# Design review: a nanobody against ArsD

The surface this nanobody covers on ArsD, the arsenical resistance operon repressor from Enterococcus, is a partly hydrophobic helical patch beside a short strand and its flanking loops. Every structure and binding effect here is computed, not measured.

Target: MIKLECFILSENFSSNIDFEIFESINNNVFKENYFLIKGESLETHIIFLDEDKKSLVNNRKVQKYYDENDVSVFPLVLLNDEIISRGRFLSSGELADILDIGLSTQQNPELENE

Starting nanobody: QVQLVESGGGLVQAGGSLRLSCAASGSTANIYNEGWYRQAPGKQRELVATIIYGKLLMYADSVKGRFTISRDNAKNTVYLQMNSLKPEDTAVYYCRHKKRVGGTDIAYWGQGTQVTVSS

Predicted structure:
């Protein structure tokens, strides 16, 4: 089991290529193919804390940052309940390494100019 | 309807290379998943490489580092570059594409191409 969670505050959210890649894996089609080829279950969540506070019950570290209004630590990325990134999304390379997947070299160049 | 035609199979010595092609024709809009499967005699068909949403690539552990999947959008063709081939790679290789229509997945299969790796 691999669990990846991204906790976001909408007020400082800015989508970029790294987030778009994470969004692509947050999909049942990807997870089904991941299980078929890797033999492992993948659970992913994208949580906007100002909209969905139920996820805070499951992680006291994230709740503590949120209650302290420490916006600079968001987005927070957790791998199996361990914080692995603060203040940024995982890079596409980090995500690919964690999941043991490749990324296409034919990505849209306009997204690089954010 | 989508039609898939594989080519590029053959006989090759261990350590050699082959490049498989899967040309797609017909109503190819909304294809979101392209893949290569293989089936050796007496074994179940297995997924060996796939492209999801045109950008996410996955490989079975048995072929990772040796096989590369890619796509040429202009030719509507998906490739499997197979390097450092082993006798265990001997199988019929099939391409399979998935298309989503109205929330339903539709799978299309090619007829297959034989790859034989001699020791």
């Amino acid at each position: 089991m691999i669990k990846l969670e991204c906790f976001i505050l909408s007020e400082n959210f800015s989508s970029n290529i790294d987030f778009e890649i994470f969004e692509s894996i947050n999909n049942n089609v990807f997870k089904e193919n991941y299980f078929l080829i890797k033999g492992e279950s993948l659970e992913t969540h994208i949580i906007f804390l100002d909209e969905d506070k139920k996820s805070l019950v499951n992680n006291r570290k994230v709740q503590k940052y949120y209650d302290e209004n420490d916006v600079s630590v968001f987005p927070l990325v957790l791998l199996n309940d361990e914080i692995i990134s603060r203040g940024r999304f995982l890079s596409s390379g980090e995500l690919a390494d964690i999941l043991d997947i490749g990324l296409s070299t034919q990505q849209n160049p306009e997204l690089e100019n954010e | 309807q989508v039609q898939l035609v594989e080519s590029g199979g053959g006989l090759v010595q261990a350590g050699g290379s082959l490049r498989l092609s899967c040309a797609a024709s017909g109503s190819t809009a909304n294809i979101y998943n392209e893949g290569w499967y293989r089936q050796a005699p007496g074994k179940q068909r297995e997924l060996v490489a796939t492209i999801i949403y045109g950008k996410l690539l996955m490989y079975a552990d048995s072929v990772k580092g040796r096989f590369t999947i890619s796509r040429d959008n202009a030719k509507n063709t998906v490739y499997l570059q197979m390097n450092s081939l082993k006798p265990e790679d001997t199988a019929v290789y099939y391409c399979r594409h998935k298309k989503r229509v109205g929330g339903t997945d539709i799978a299309y299969w090619g007829q297959g191409t034989q790859v034989t790796v001699s020791s």

Numbering is sequential along each chain rather than by an antibody scheme. All mutations are in the binder, and each variant is made from and compared with the reference, the best design so far.

## 1. Arg100Lys

The binder's Arg100, in CDR3, grazes the target's Val29. My guess is that Arg100Lys leaves binding essentially unchanged, so the reference stays. Lysine keeps the charge but finds no steady partner, suggesting that the contact matters little.

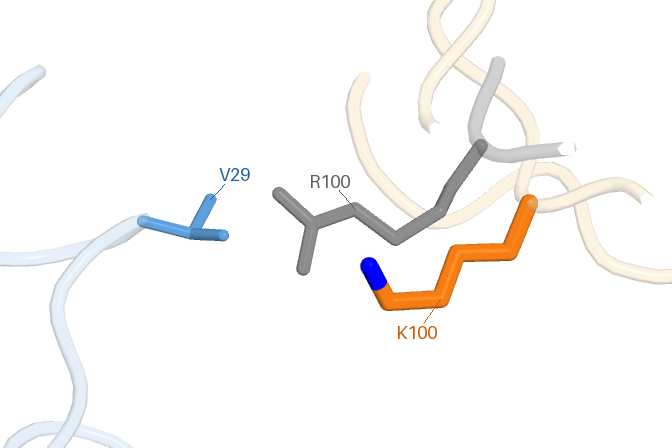
Arg100Lys near the target's Val29, with the old side chain gray, the new one orange and target residues blue. The close-ups each come from a single predicted structure, whose polar contacts are dashed; some don't hold up in repeat predictions, and the text doesn't count them.

## 2. Ala29Arg and Ala107Asp

Neither Ala29 in CDR1 nor Ala107 in CDR3 touches the target steadily. When both mutations are introduced, predicted binding improves, and this becomes the reference. The new residues make no steady contact either, but the pose shifts: the binder's Lys98 gains a salt bridge to the target's Glu32, while its Leu57 leaves the target's Gly102. The benefit seems indirect and cannot be assigned to either mutation.

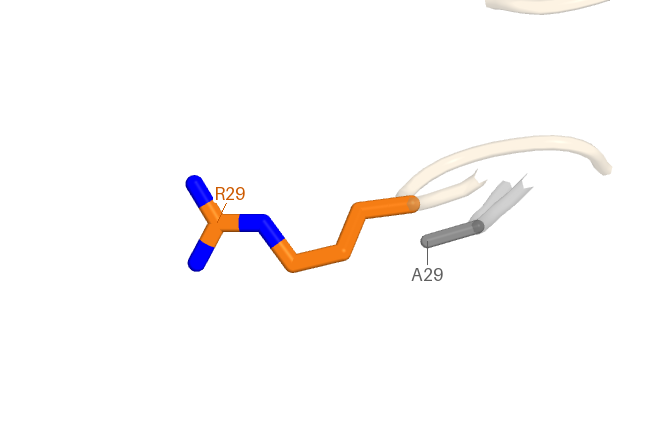
Ala29Arg, with no target residue close enough to draw.

## 3. Asn33Leu

The binder's Asn33, in CDR1, rests against the target's Val29 and hydrogen-bonds to the target's own Asn33. As a result of Asn33Leu, predicted affinity falls sharply, and the mutation is dropped. No reliable pose emerges. Leucine is similar in size but cannot make the hydrogen bond, which may explain the loss.

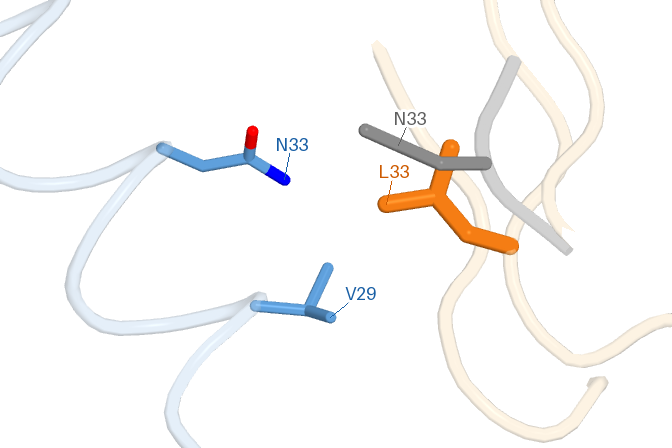
Asn33Leu with the target's Val29 and Asn33.

## 4. Leu57Phe and Met58Ile

In CDR2, Leu57 pairs backbones with the target's Ser104 and touches its Gln106. Met58 sits among the target's Phe30, Asn33, Tyr34, Ile37 and Ile101. I expect the pair to weaken binding greatly, so neither is kept. The complex has no dependable placement. Either the bulky ring or isoleucine's branch near the backbone could crowd the interface.

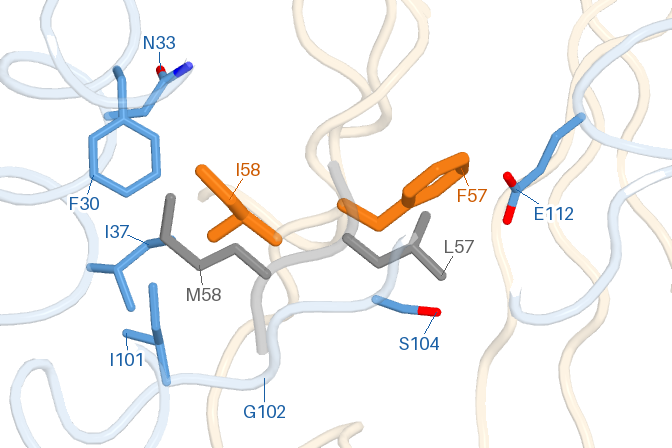
Met58Ile and Leu57Phe with the target's Phe30, Ile37, Ile101 and Ser104.

## 5. Tyr53Ser and Gly54Lys

In CDR2, Tyr53 lies against the target's Val29, and Gly54 brushes its Gln106. With both mutations, modelled binding is weaker, and the reference stands. Serine only skims the target's Asn27, and lysine adds no firm contact. The binder's Leu56 and Met58 lose the target's Ile25 and Tyr34, respectively, so looser hydrophobic packing may be responsible.

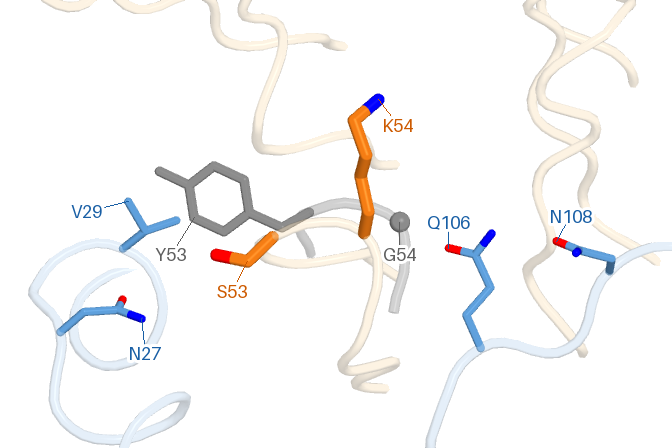
Tyr53Ser and Gly54Lys with the target's Asn27, Val29 and Gln106.

## 6. Asn33Asp

The binder's Asn33 meets the target's Val29 and Asn33. With Asn33Asp, computed affinity decreases, and asparagine stays. The pose becomes uncertain. Aspartate keeps the shape but replaces a hydrogen-bond donor with a charge, so this site probably prefers a neutral amide.

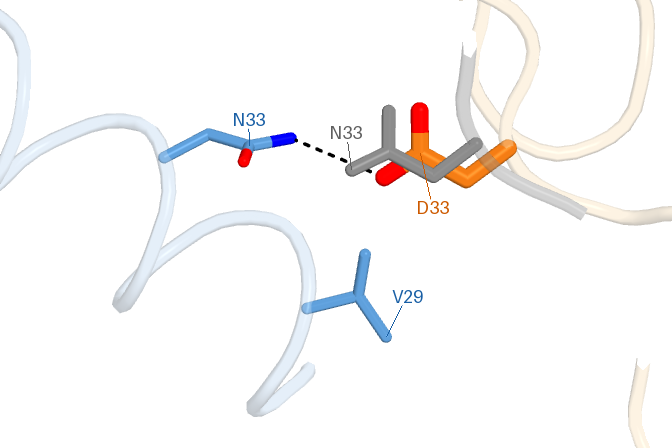
Asn33Asp with the target's Val29 and Asn33.

## 7. Met58Leu

The binder's Met58 fills the pocket around the target's Phe30, Ile37 and Ile101. Met58Leu is expected to leave binding about the same, and is not adopted. Leucine retains the contacts except with the target's Tyr34, so the pocket apparently accepts another hydrophobic side chain of similar size.

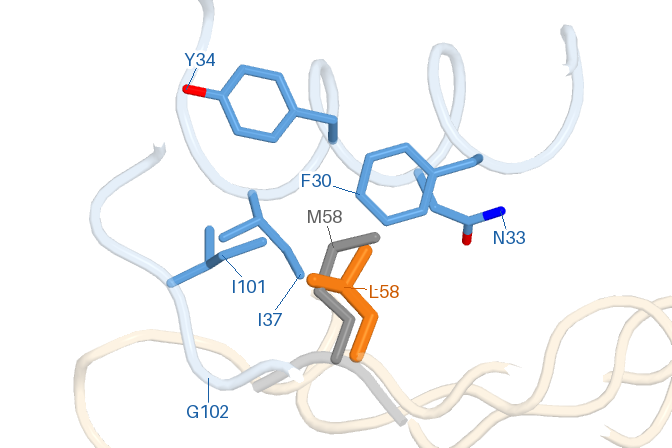
Met58Leu with the target's Phe30, Tyr34, Ile37 and Ile101.

## 8. Tyr59Lys

Tyr59, in CDR2, lies on the target's Gly102 and shares a backbone hydrogen bond with it. When Tyr59Lys enters the reference, predicted binding is much weaker, so tyrosine remains. No convincing pose is found. A flexible, charged chain probably cannot replace a flat ring against exposed backbone.

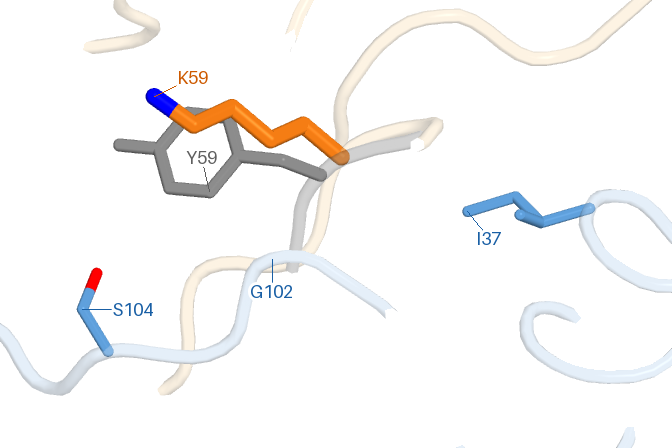
Tyr59Lys with the target's Ile37, Gly102 and Ser104.

## 9. Asn33Ser, Leu56His and Tyr59Phe

The binder's Asn33 bonds to the target's Asn33, and its Tyr59 covers the target's Gly102. Leu56, in CDR2, nestles against the target's Ser24, Ile25 and Phe30. These mutations lower predicted affinity steeply and are discarded. The pose is unresolved. The lost amide, the polar histidine in a hydrophobic site and the missing hydroxyl could each contribute.

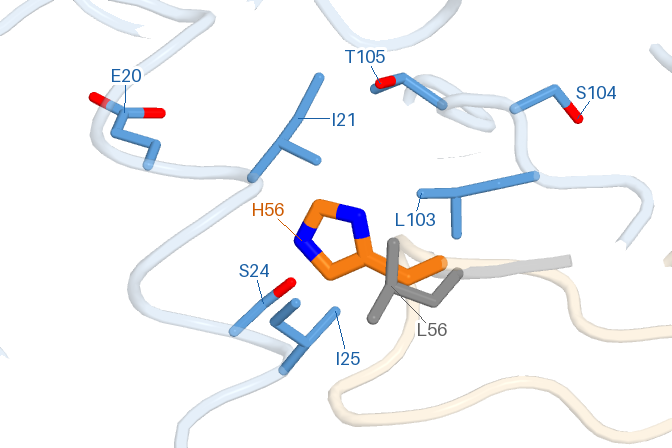
Leu56His with the target's Ile21, Ser24, Ile25 and Leu103.

## 10. Ile52Tyr, Tyr53Trp and Met58Asp

Ile52, in CDR2, touches the target's Val29, Phe30 and Asn33. The binder's Tyr53 also meets Val29, and its Met58 fills the pocket. I expect this combination to weaken binding severely, and it is set aside. No trustworthy pose results. Burying aspartate among hydrophobic residues is a plausible cause, though the larger rings may also clash.

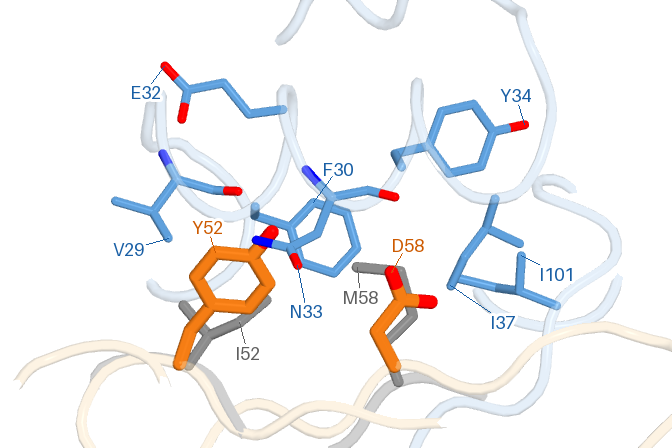
Met58Asp and Ile52Tyr, overlaid on the reference pose, with the target's Val29, Phe30, Ile37 and Ile101.

## 11. Asn30Gly, Tyr53Asp and Asp107Ala

The binder's Asn30 (CDR1) and Asp107 have no steady partners, while its Tyr53 touches the target's Val29. With these mutations, modelled binding weakens, and the reference is retained. Asp53 hydrogen-bonds to the target's Asn27, but the binder's Ile52 loses the target's Asn33, and its Leu56 trades the target's Ile25 for Leu103. Altered packing or the reversal at binder position 107 may outweigh the new bond.

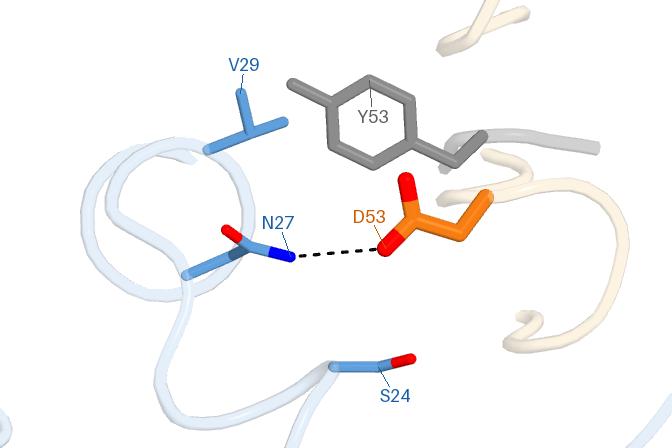
Tyr53Asp with the target's Ser24, Asn27 and Val29.

## 12. Leu57Gly

The binder's Leu57 bonds through its backbone to the target's Ser104 and leans on its Gln106. As a result of Leu57Gly, predicted affinity increases, giving a new reference. The backbone bond survives, the binder's Ile51 reaches the target's Gln106, and its Leu56 and Tyr59 reach the target's Leu103. Some contacts go, including the salt bridge from the binder's Lys98. Removing the side chain probably lets CDR2 settle closer to the target strand.

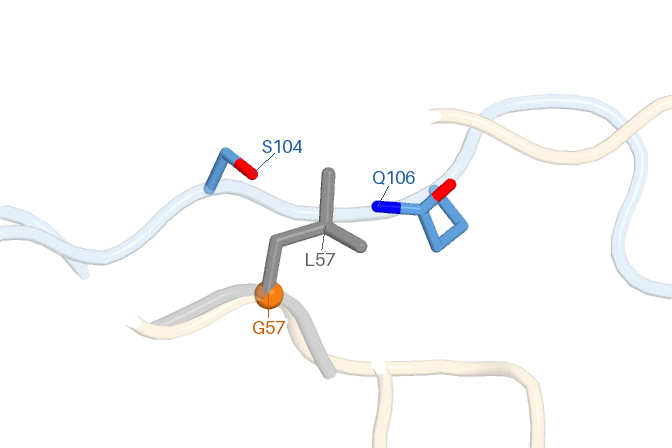
Leu57Gly with the target's Ser104 and Gln106.

## 13. Tyr32Phe, Tyr53Asn and Gly57Leu

Tyr32, in CDR1, touches the target's Val29. The binder's Tyr53 touches the target's Asn27 and Val29, and its Gly57 pairs with the target's Ser104. My prediction is that these mutations weaken binding greatly, so none is kept. Phenylalanine holds its contact, but asparagine only grazes Asn27. With leucine back, the binder's Ile51 loses the target's Gln106, and its Tyr59 loses the target's Leu103 and a hydrogen bond to Ser104. This fits crowding at position 57, although Tyr53Asn may contribute.

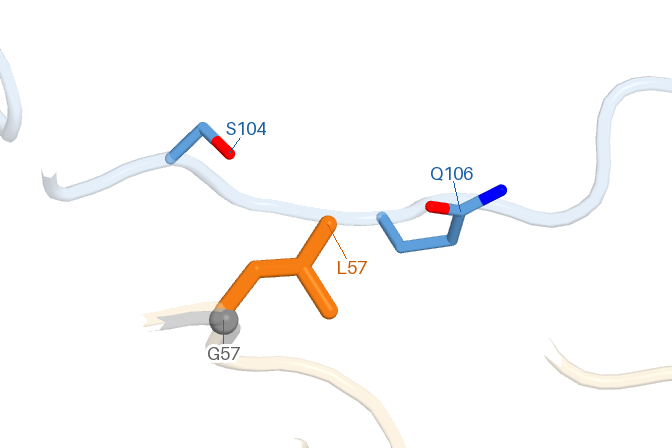
Gly57Leu with the target's Ser104 and Gln106.

## 14. Asn30Gly

The binder's Asn30 has no steady target contact. When Asn30Gly is introduced alone, predicted binding is essentially unchanged, and the reference stays. Glycine finds no partner either, making it an unlikely cause of the decline in variant 11.

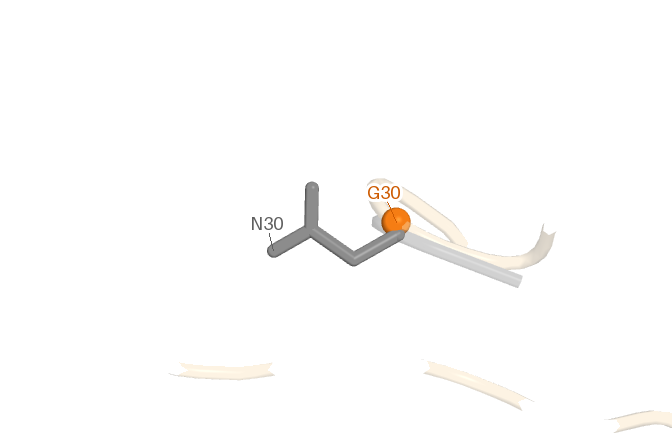
Asn30Gly, with no target residue within drawing range.

## 15. Tyr59Trp

The binder's Tyr59 now covers the target's Gly102, Leu103 and Ser104 and hydrogen-bonds to Ser104. With Tyr59Trp, computed affinity decreases, so tyrosine is kept. Tryptophan preserves the packing and the backbone bond to Gly102, but loses the bond to Ser104. The framework's Asp61 and Lys64 also lose their salt bridges to the target's Lys38 and Asp100. These losses appear to outweigh new hydrogen bonds to the target's Asn33.

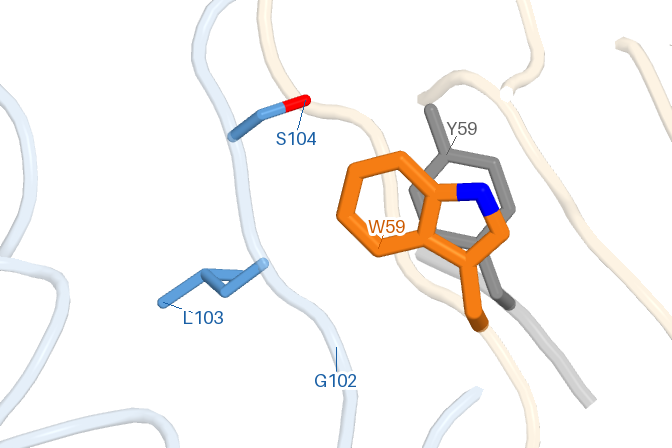
Tyr59Trp with the target's Gly102, Leu103 and Ser104.

## 16. Arg29Tyr, Ile52Arg and Leu56Tyr

In this reference, the binder's Arg29 hydrogen-bonds to the backbone of the target's Glu114. Its Ile52 and Leu56 both touch the target's Phe30, with Leu56 also reaching the target's Leu103. I expect the trio to weaken binding markedly, and it is dropped. No credible pose forms. Charge and bulk around Phe30 are likely problems, but the mutations cannot be separated.

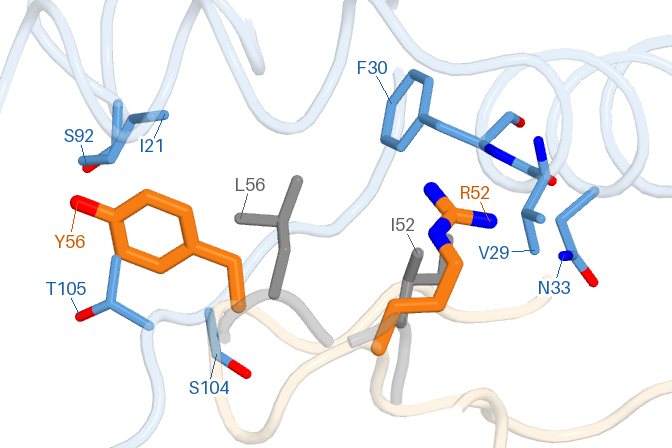
Leu56Tyr and Ile52Arg, overlaid on the reference pose, with the target's Ile21, Val29, Phe30 and Asn33.

## 17. Leu56Tyr and Tyr59Lys

The binder's Leu56 contacts the target's Phe30 and Leu103, while its Tyr59 lies along the target's Gly102 to Ser104. With both mutations, modelled binding is far weaker, and the reference holds. The placement is again unreliable. Tyr59Lys alone did comparable damage, so this says little about Leu56Tyr.

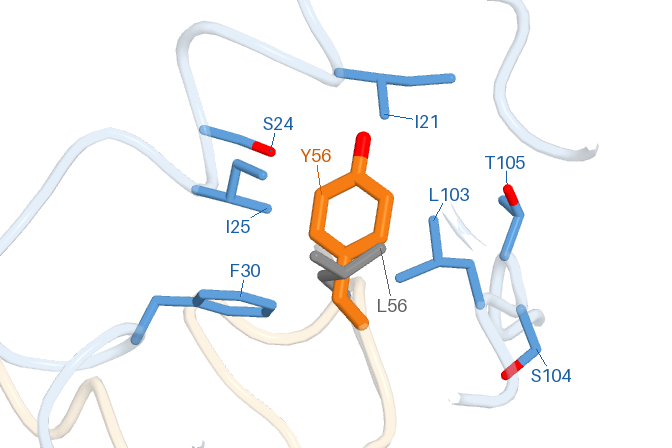
Leu56Tyr with the target's Ile21, Ile25, Phe30 and Leu103.

## 18. Ile52Thr

The binder's Ile52 rests on the target's Val29, Phe30 and Asn33. After Ile52Thr, predicted affinity roughly holds, and isoleucine is retained. Threonine only brushes the target's Ser24, Asn27 and Phe30. The binder's Met58 gains the target's Ile101 and Leu103, which may compensate.

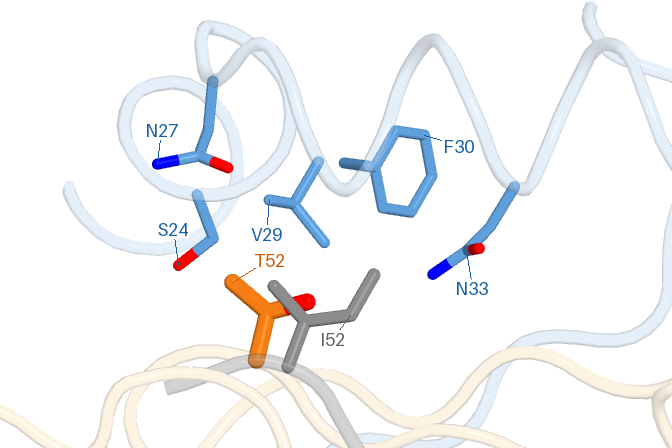
Ile52Thr with the target's Ser24, Asn27, Val29, Phe30 and Asn33.

## 19. Tyr32Phe, Tyr53Thr and Thr104Val

The binder's Tyr32 and Tyr53 both touch the target's Val29, with Tyr53 also on its Asn27. Thr104, in CDR3, has no steady partner. My guess is that these mutations strengthen binding greatly, and the variant becomes the reference. Phe32 stays on Val29, Val104 remains unengaged, and Thr53 hydrogen-bonds to the target's Ser24. The binder's Ile52 shifts toward the target's Ser24 and Asn27, and its Lys55 gains a salt bridge to the target's Glu20. Threonine may seat CDR2 better against the helix, but no variant isolates it.

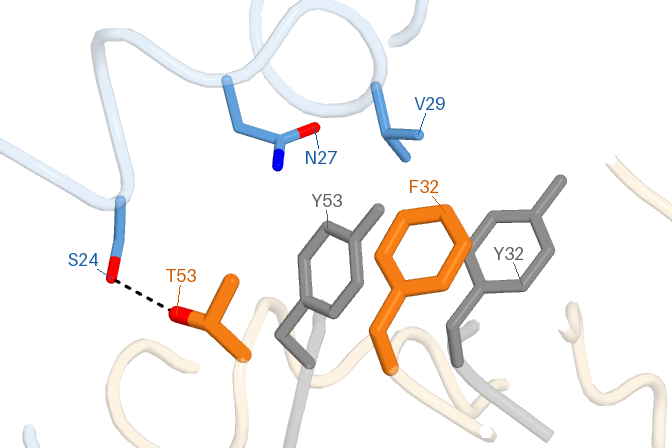
Tyr53Thr and Tyr32Phe with the target's Ser24, Asn27 and Val29.

## The resulting design

Variant 19 is the best overall, with a confidently modelled interface and far better predicted binding than the start. It carries Ala29Arg, Tyr32Phe, Tyr53Thr, Leu57Gly, Thr104Val and Ala107Asp.

Final nanobody: QVQLVESGGGLVQAGGSLRLSCAASGSTRNIFNEGWYRQAPGKQRELVATIITGKLGMYADSVKGRFTISRDNAKNTVYLQMNSLKPEDTAVYYCRHKKRVGGVDIDYWGQGTQVTVSS

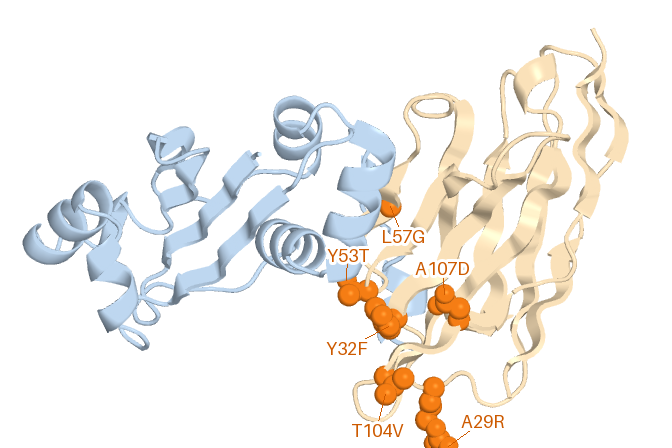
The final complex, with the target pale blue, the binder pale orange and side chains that differ from the start as orange spheres.

## What this target wants

The predictions favor an interface carried by CDR2. Leucine at binder position 56 and methionine or leucine at 58 cover the hydrophobic patch around the target's Phe30. Binder residues 55, 57 and 59 pair backbones with the target's Gln106, Ser104 and Gly102. Glycine is preferred at 57, apparently for close approach, and tyrosine at 59 supplies both a ring and a hydroxyl.

Around this core, the models favor asparagine at binder position 33, an aromatic ring at 32 and a compact side chain at 52. Threonine at 53 belongs to the best combination, whereas serine, aspartate and asparagine appear only in poorer ones. The binder's Lys55, Asp61 and Lys64 complement the target's Glu20, Lys38 and Asp100.

The predictions argue against leucine or aspartate at binder position 33, bulk at 57, and lysine or tryptophan at 59. Rings at 52 or 56 and charges at 52 or 58 also look risky, though these are tested only in combination.